# Side-chain replacements in a minibinder against a rhodanese domain-containing protein

The starting design is a 73-residue helical minibinder that rests two helices and a loop against a rhodanese domain-containing protein from Geminocystis sp. NIES-3709. All structures and outcomes here are model predictions, untested by experiment.

Target sequence: MISINVEELAVILTEENHEIQLIDVREESEAEIVFLPSFKLLPLSQYEQWRNQIKTILNPDLETIVMCHHGIRSANMCQWLISQGFTKVKNVSGGIDAYAIYIDSSISRY

Starting design: MLDGYIAFLADLAKNNSPEQVIELLRQVIEEYQQDIENSRRGSEGDRKEMEEFLEFLRELIRKYEKKEREENQ

Predicted structure:
Amino acid sequence: MISINVEELAVILTEENHEIQLIDVREESEAEIVFLPSFKLLPLSQYEQWRNQIKTILNPDLETIVMCHHGIRSANMCQWLISQGFTKVKNVSGGIDAYAIYIDSSISRY
Amino acid sequence: MLDGYIAFLADLAKNNSPEQVIELLRQVIEEYQQDIENSRRGSEGDRKEMEEFLEFLRELIRKYEKKEREENQ
Repeated sequence: MISINVEELAVILTEENHEIQLIDVREESEAEIVFLPSFKLLPLSQYEQWRNQIKTILNPDLETIVMCHHGIRSANMCQWLISQGFTKVKNVSGGIDAYAIYIDSSISRY
Repeated sequence: MLDGYIAFLADLAKNNSPEQVIELLRQVIEEYQQDIENSRRGSEGDRKEMEEFLEFLRELIRKYEKKEREENQ
């Protein structure tokens, strides 16, 4: 499994490459506190609702970057995506919390 | 609400050894423990639900530790 740090994520966000899929697997209540708008929210608590549609929601041939609060849930999601045939999966090390610390101190931490 | 996440973890665990599952669950517990300690992730009811979830994961770890010991016999 490949990880990127938040500095690498920040570069990707400025490039606005629509062929890179950005997913946030945190809960809706967490996204209400802080959310990076380039990401699509795909909560792990809703796994049973979306699991059979993952290849419709995401293109398995495109680069997929997964984020959560601290990088643990998203690492687990990356492992699952690989098991589903995704070939270009990257985890955001340290999650949105590290992004708040090192990249943008104006966003809320929790 | 966390039932979906439990289902996700169960499916993820199917392709992992008991040792790998124990480590995965310990990491999830550590993450949620930090969230509870920070007190920023919801109401008292949400905290209680997270604590019940953590206890469930600890029970699962004990189950996998027993299974690991039996497989190493």

On the binder's first helix, Tyr5, Phe8 and Leu12 cover a partly hydrophobic surface that includes target Leu44, Tyr47, Met77 and Trp80. On the second, Glu31 forms a salt bridge with target Arg73, and Asp35 hydrogen-bonds to target His69. The following loop reaches target Glu30 and Tyr110. Below, residues belong to the binder unless marked as the target's.

## 1. Tyr5 to Ile

Replacing Tyr5 with Ile in the first helix is expected to reduce affinity. Tyrosine spans target Leu44 and Arg73, whereas the shorter isoleucine touches target Leu44 and Ser45 and gives up the arginine. Arg41 also loses its salt bridge with target Glu30. The starting design stays.

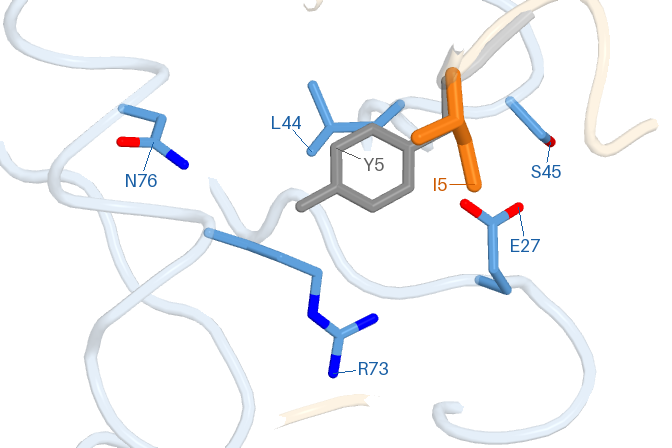
Tyr5 to Ile near target Leu44, Ser45 and Arg73, with the old side chain gray, the new one orange and target residues blue. Each close-up shows one of several predicted models, with close polar atoms joined by dashes; the description keeps to bonds found in a majority of the models.

## 2. Leu2 to Tyr and Ser39 to Trp

With Leu2 changed to Tyr and Ser39 to Trp, the binder is predicted to bind more tightly. Neither loop position holds a steady target contact before or after, so direct contacts do not explain the gain. Elsewhere, hydrogen bonds appear from Tyr5 to target Asn76 and from Glu31 to the backbone of target His70. This variant becomes the best design so far.

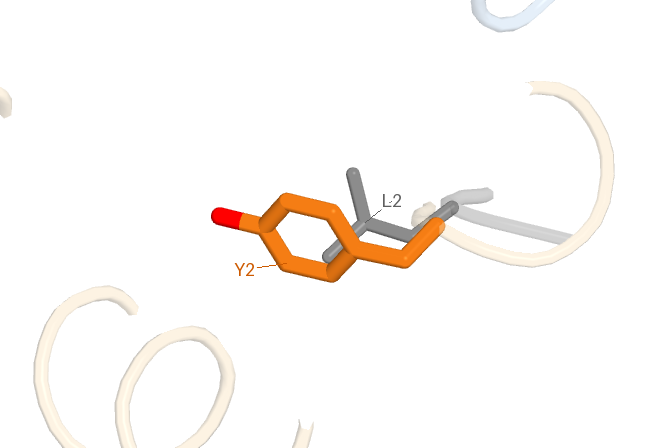
Leu2 to Tyr, with no target residue close enough to draw.

## 3. Tyr5 to His and Glu31 to Met

Changing Tyr5 to His and Glu31 to Met is expected to reduce affinity sharply. Histidine hydrogen-bonds to target Glu27 but leaves target Arg73 and Asn76. Methionine lies against target Arg73 without glutamate's salt bridge or its hydrogen bonds to the target backbone. Either loss could be responsible, and neither replacement is kept.

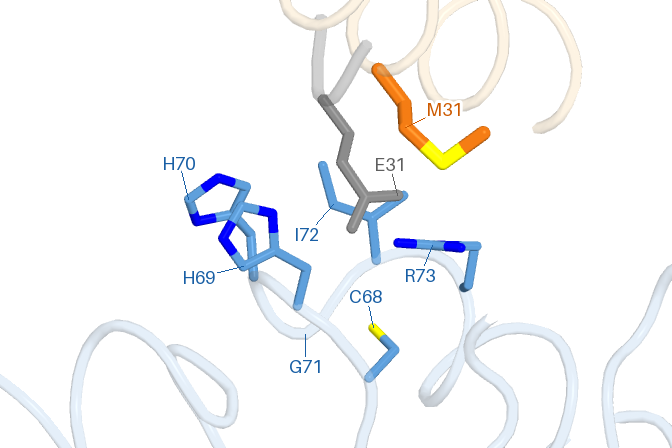
Glu31 to Met beside target His70, Ile72 and Arg73.

## 4. Leu12 to Ala and Asp35 to Ala

Replacing both Leu12 and Asp35 with Ala is predicted to be very damaging. Position 12 no longer reaches target Asn76, Gln79 or Trp80, and position 35 loses its hydrogen bonds to target His69 and His70. Removing a negative charge near target Glu30 apparently cannot compensate. The pair is dropped.

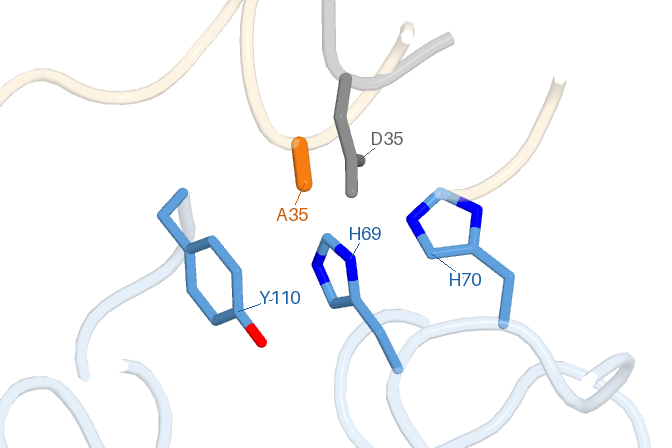
Asp35 to Ala near target His69, His70 and Tyr110.

## 5. Gln27 to Ala and Asp46 to Val

Together, Gln27 to Ala and Asp46 to Val are expected to enhance affinity. Alanine preserves the second helix's contact with target Ile72, and valine, on the third helix, meets target Ser29 where aspartate had no steady partner. Trp39 now settles against target Glu30 and Ile33, and Asp35 pairs with target Arg73. These additions may outweigh the hydrogen bonds that Tyr5 and Glu31 lose. Both replacements enter the best design so far.

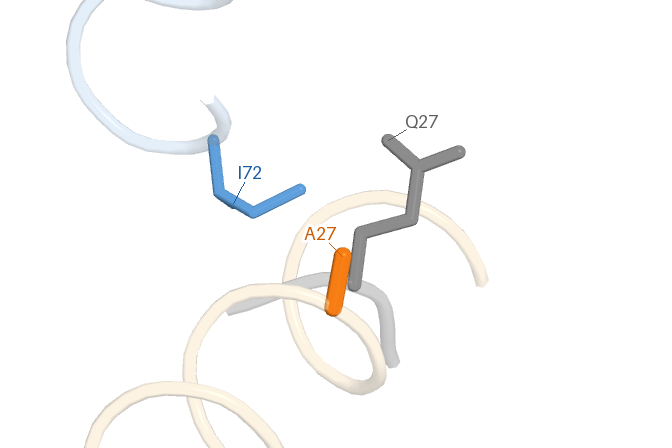
Gln27 to Ala beside target Ile72.

## 6. Gly42 to Ala

With the loop residue Gly42 changed to Ala, the binder is predicted to bind much more weakly. Glycine only grazes target Ile33, yet its replacement also separates Trp39 from target Glu30, Arg41 from target Ile33 and Val46 from target Ser29. The loop may need a backbone shape that glycine adopts more easily. Gly42 stays.

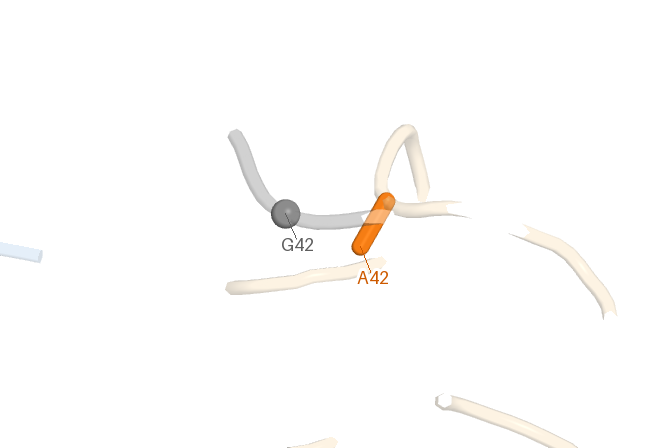
Gly42 to Ala, with the old binder laid onto the new pose and no target residue close enough to draw.

## 7. Gln20 to Glu

Gln20 to Glu is predicted to be tolerated, with essentially no change. Neither side chain engages the target from this spot on the second helix, which probably explains why the added charge matters little. The best design so far keeps Gln20.

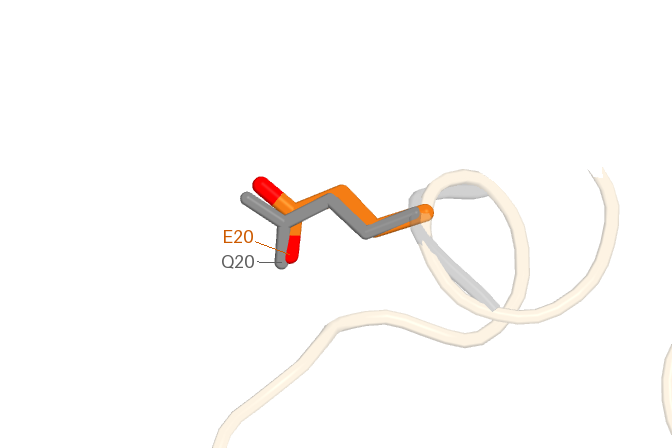
Gln20 to Glu, with no target residue within drawing range.

## 8. Phe8 to Ser

Replacing Phe8 with Ser is expected to reduce affinity greatly. The phenyl ring sits among target Leu44, Tyr47, Asn76, Met77 and Trp80, while serine reaches only the tyrosine. A small polar side chain probably leaves this largely hydrophobic pocket unfilled. Phe8 is retained.

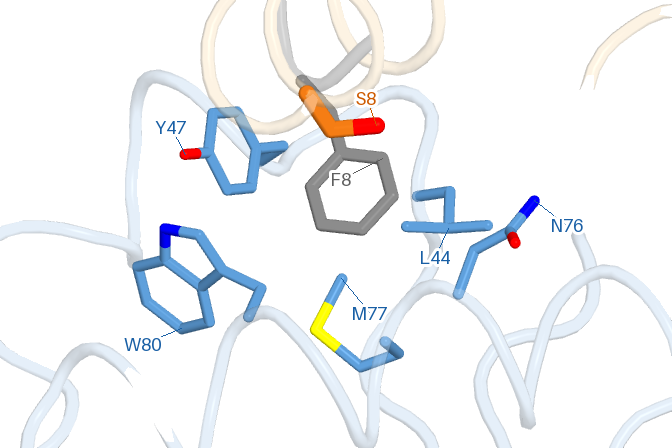
Phe8 to Ser among target Leu44, Tyr47, Asn76, Met77 and Trp80.

## 9. Asn15 to Val

Changing Asn15 to Val leaves predicted affinity about the same. This first-helix position has no lasting target contact in either form, so the nonpolar side chain finds nothing there to cover. It is not carried forward.

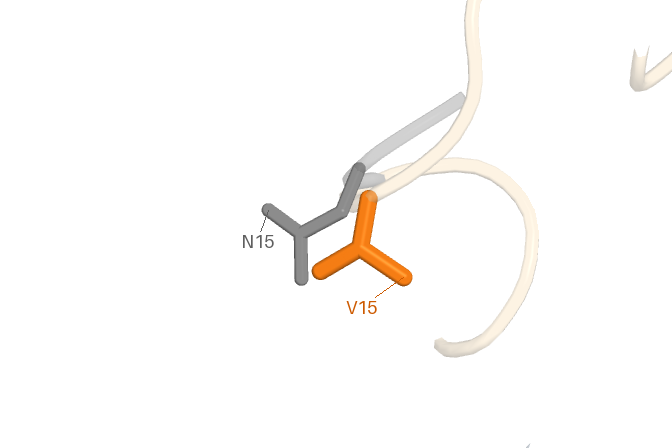
Asn15 to Val, with no target residue near enough to show.

## 10. Tyr5 to Leu and Gln34 to Lys

The variant combining Tyr5 to Leu with Gln34 to Lys is predicted to bind more weakly. Leucine still touches target Leu44, but the backbone hydrogen bond to it and the contact with target Arg73 disappear. Lysine leans on target His70, which glutamine only brushed. The result resembles that of Ile5, although lysine may contribute. Both replacements are set aside.

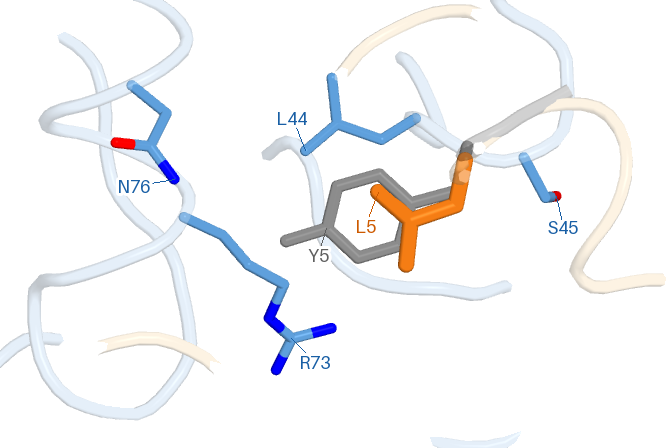
Tyr5 to Leu near target Leu44, Ser45, Arg73 and Asn76.

## 11. Glu31 to Phe

Glu31 to Phe is predicted to be strongly damaging. The ring rests against target His69, His70 and Arg73 but cannot form a salt bridge, and Asp35 loses its own bridge to that arginine. As with methionine, nonpolar contact seems a poor substitute for negative charge here. Glu31 remains.

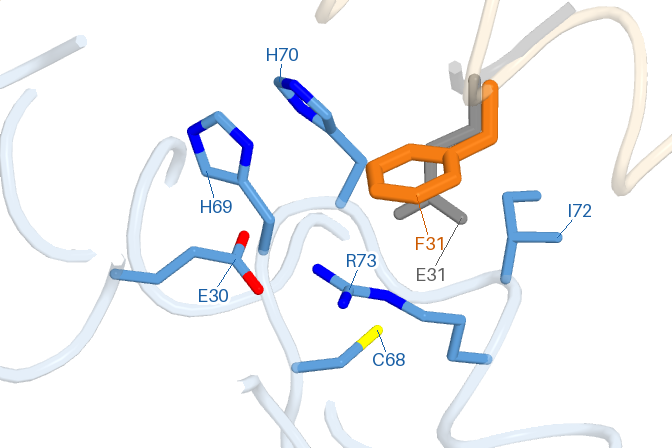
Glu31 to Phe beside target His69, His70, Ile72 and Arg73.

## 12. Asp11 to Gly and Leu12 to Phe

Replacing Asp11 with Gly and Leu12 with Phe is expected to reduce affinity. Glycine forfeits aspartate's hydrogen bond to target Tyr47 and salt bridge with target Arg51, and may also loosen the helix. Despite its size, phenylalanine only skims target Asn76 and Gln79 and misses target Trp80. Neither is adopted.

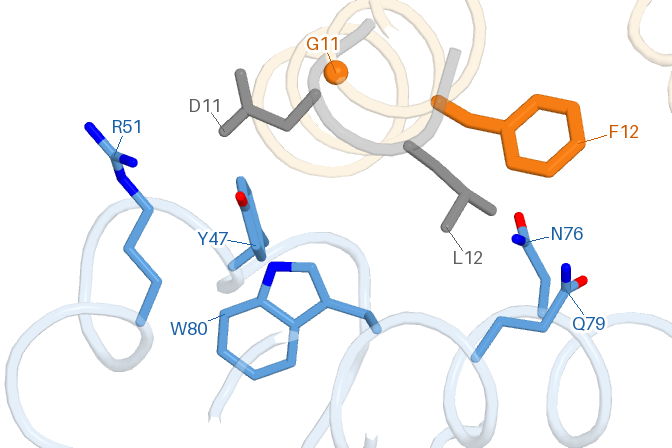
Asp11 to Gly and Leu12 to Phe near target Tyr47, Arg51, Asn76, Gln79 and Trp80.

## 13. Leu12 to Met and Leu24 to Ala

With Leu12 changed to Met and Leu24 to Ala, the binder is predicted to bind far more weakly. Both leucines touch target Asn76, from neighboring helices. Methionine keeps that contact but loses target Gln79 and Trp80, while alanine falls short of the target. Tyr5 and Asp35 also lose their hold on target Arg73, suggesting a wider shift. Both leucines stay.

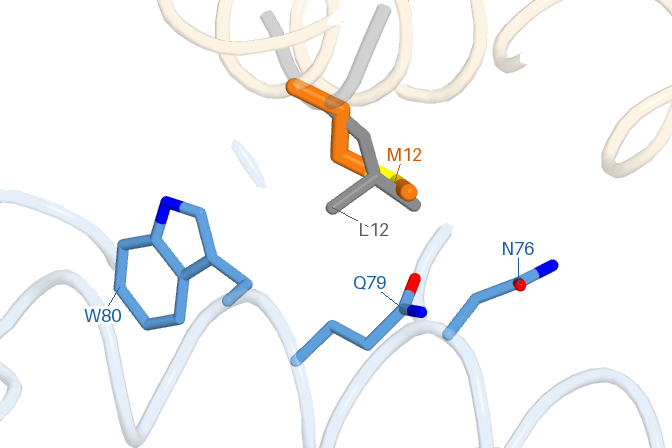
Leu12 to Met near target Asn76, Gln79 and Trp80.

## 14. Asp11 to Arg and Leu12 to Phe

Asp11 to Arg together with Leu12 to Phe is expected to reduce affinity severely. Phenylalanine again makes only glancing contact, and arginine loses aspartate's bonds to target Tyr47 and Arg51. Since variant 12 also carries Phe12, the larger penalty points to arginine, whose positive charge may be unwelcome near target Arg51. The pair is discarded.

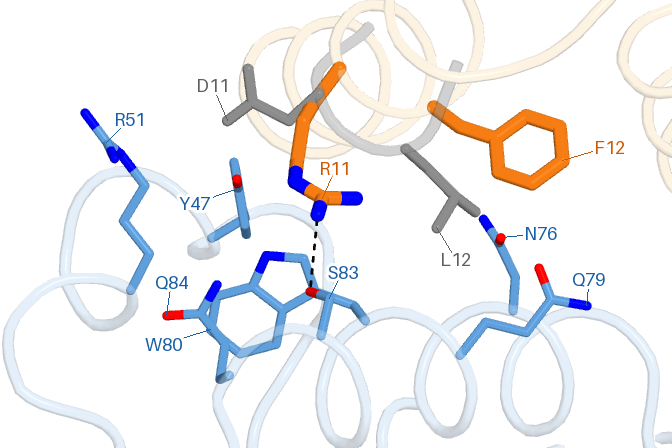
Asp11 to Arg and Leu12 to Phe near target Tyr47, Arg51, Trp80 and Gln84.

## 15. Met1 to Ser

Met1 to Ser is predicted to be advantageous. At the binder's N-terminus, methionine rests on target Glu27, whereas serine makes only faint contact with target Ser45. These contacts offer no clear reason for the gain. This variant becomes the best design so far.

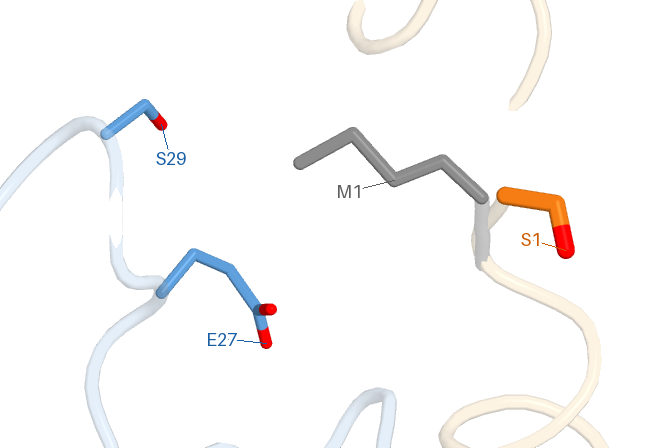
Met1 to Ser near target Glu27 and Ser29.

## 16. Glu31 to Asp and Arg41 to Leu

Changing Glu31 to Asp and Arg41 to Leu is predicted to be tolerated, without a net gain. Aspartate keeps the salt bridge with target Arg73 and hydrogen-bonds to target His70, consistent with charge mattering more than length. Leucine stays against target Ile33 but loses arginine's hydrogen bonds to target Ser108 and the backbone of target Arg109. Opposing effects could be canceling, and neither replacement is kept.

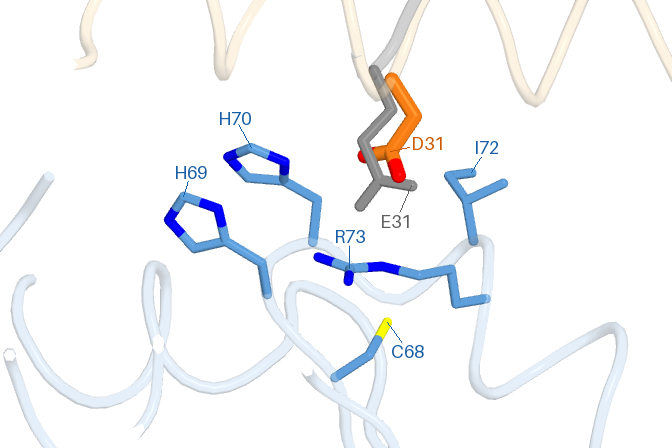
Glu31 to Asp beside target His70, Ile72 and Arg73.

## The final design

Variant 15 is the best overall, carrying Ser1, Tyr2, Ala27, Trp39 and Val46. It is predicted to bind much more tightly than the starting design, and its interface is modelled with confidence.

Final design: SYDGYIAFLADLAKNNSPEQVIELLRAVIEEYQQDIENWRRGSEGVRKEMEEFLEFLRELIRKYEKKEREENQ

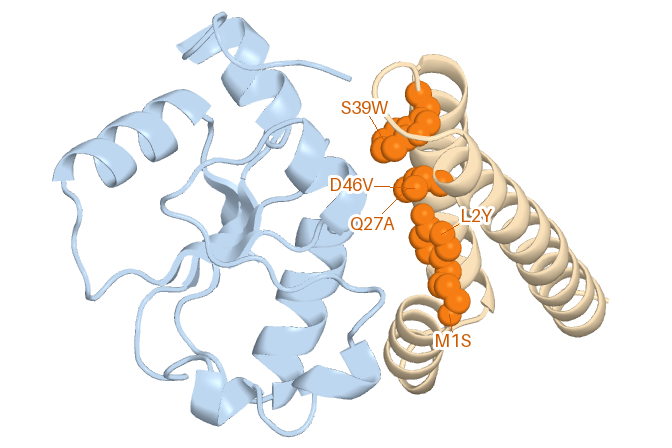
The final complex, with the target pale blue, the binder pale orange and side chains that differ from the start as orange spheres.

## What this target wants from a binder

On the first helix, the predictions favor a large hydrophobic side chain like Phe8 in the pocket around target Met77 and Trp80, with Tyr5 spanning target Leu44 and Arg73. They also support Asp11 beside target Tyr47 and Arg51, and Leu12 against target Trp80, although both were changed only in pairs.

On the second helix, they favor an acidic residue at position 31, facing target Arg73. Evidence from paired replacements also supports keeping Leu24 against target Asn76 and Asp35 by target His69 and His70, while alanine suffices at position 27. Beyond that helix, the favored arrangement keeps Gly42, with Trp39 and Val46 covering the patch around target Ser29 and Ile33.

The predictions disfavor a small polar residue at position 8, an aliphatic one at 5, a nonpolar one at 31, a positive charge at 11 and even alanine at 42.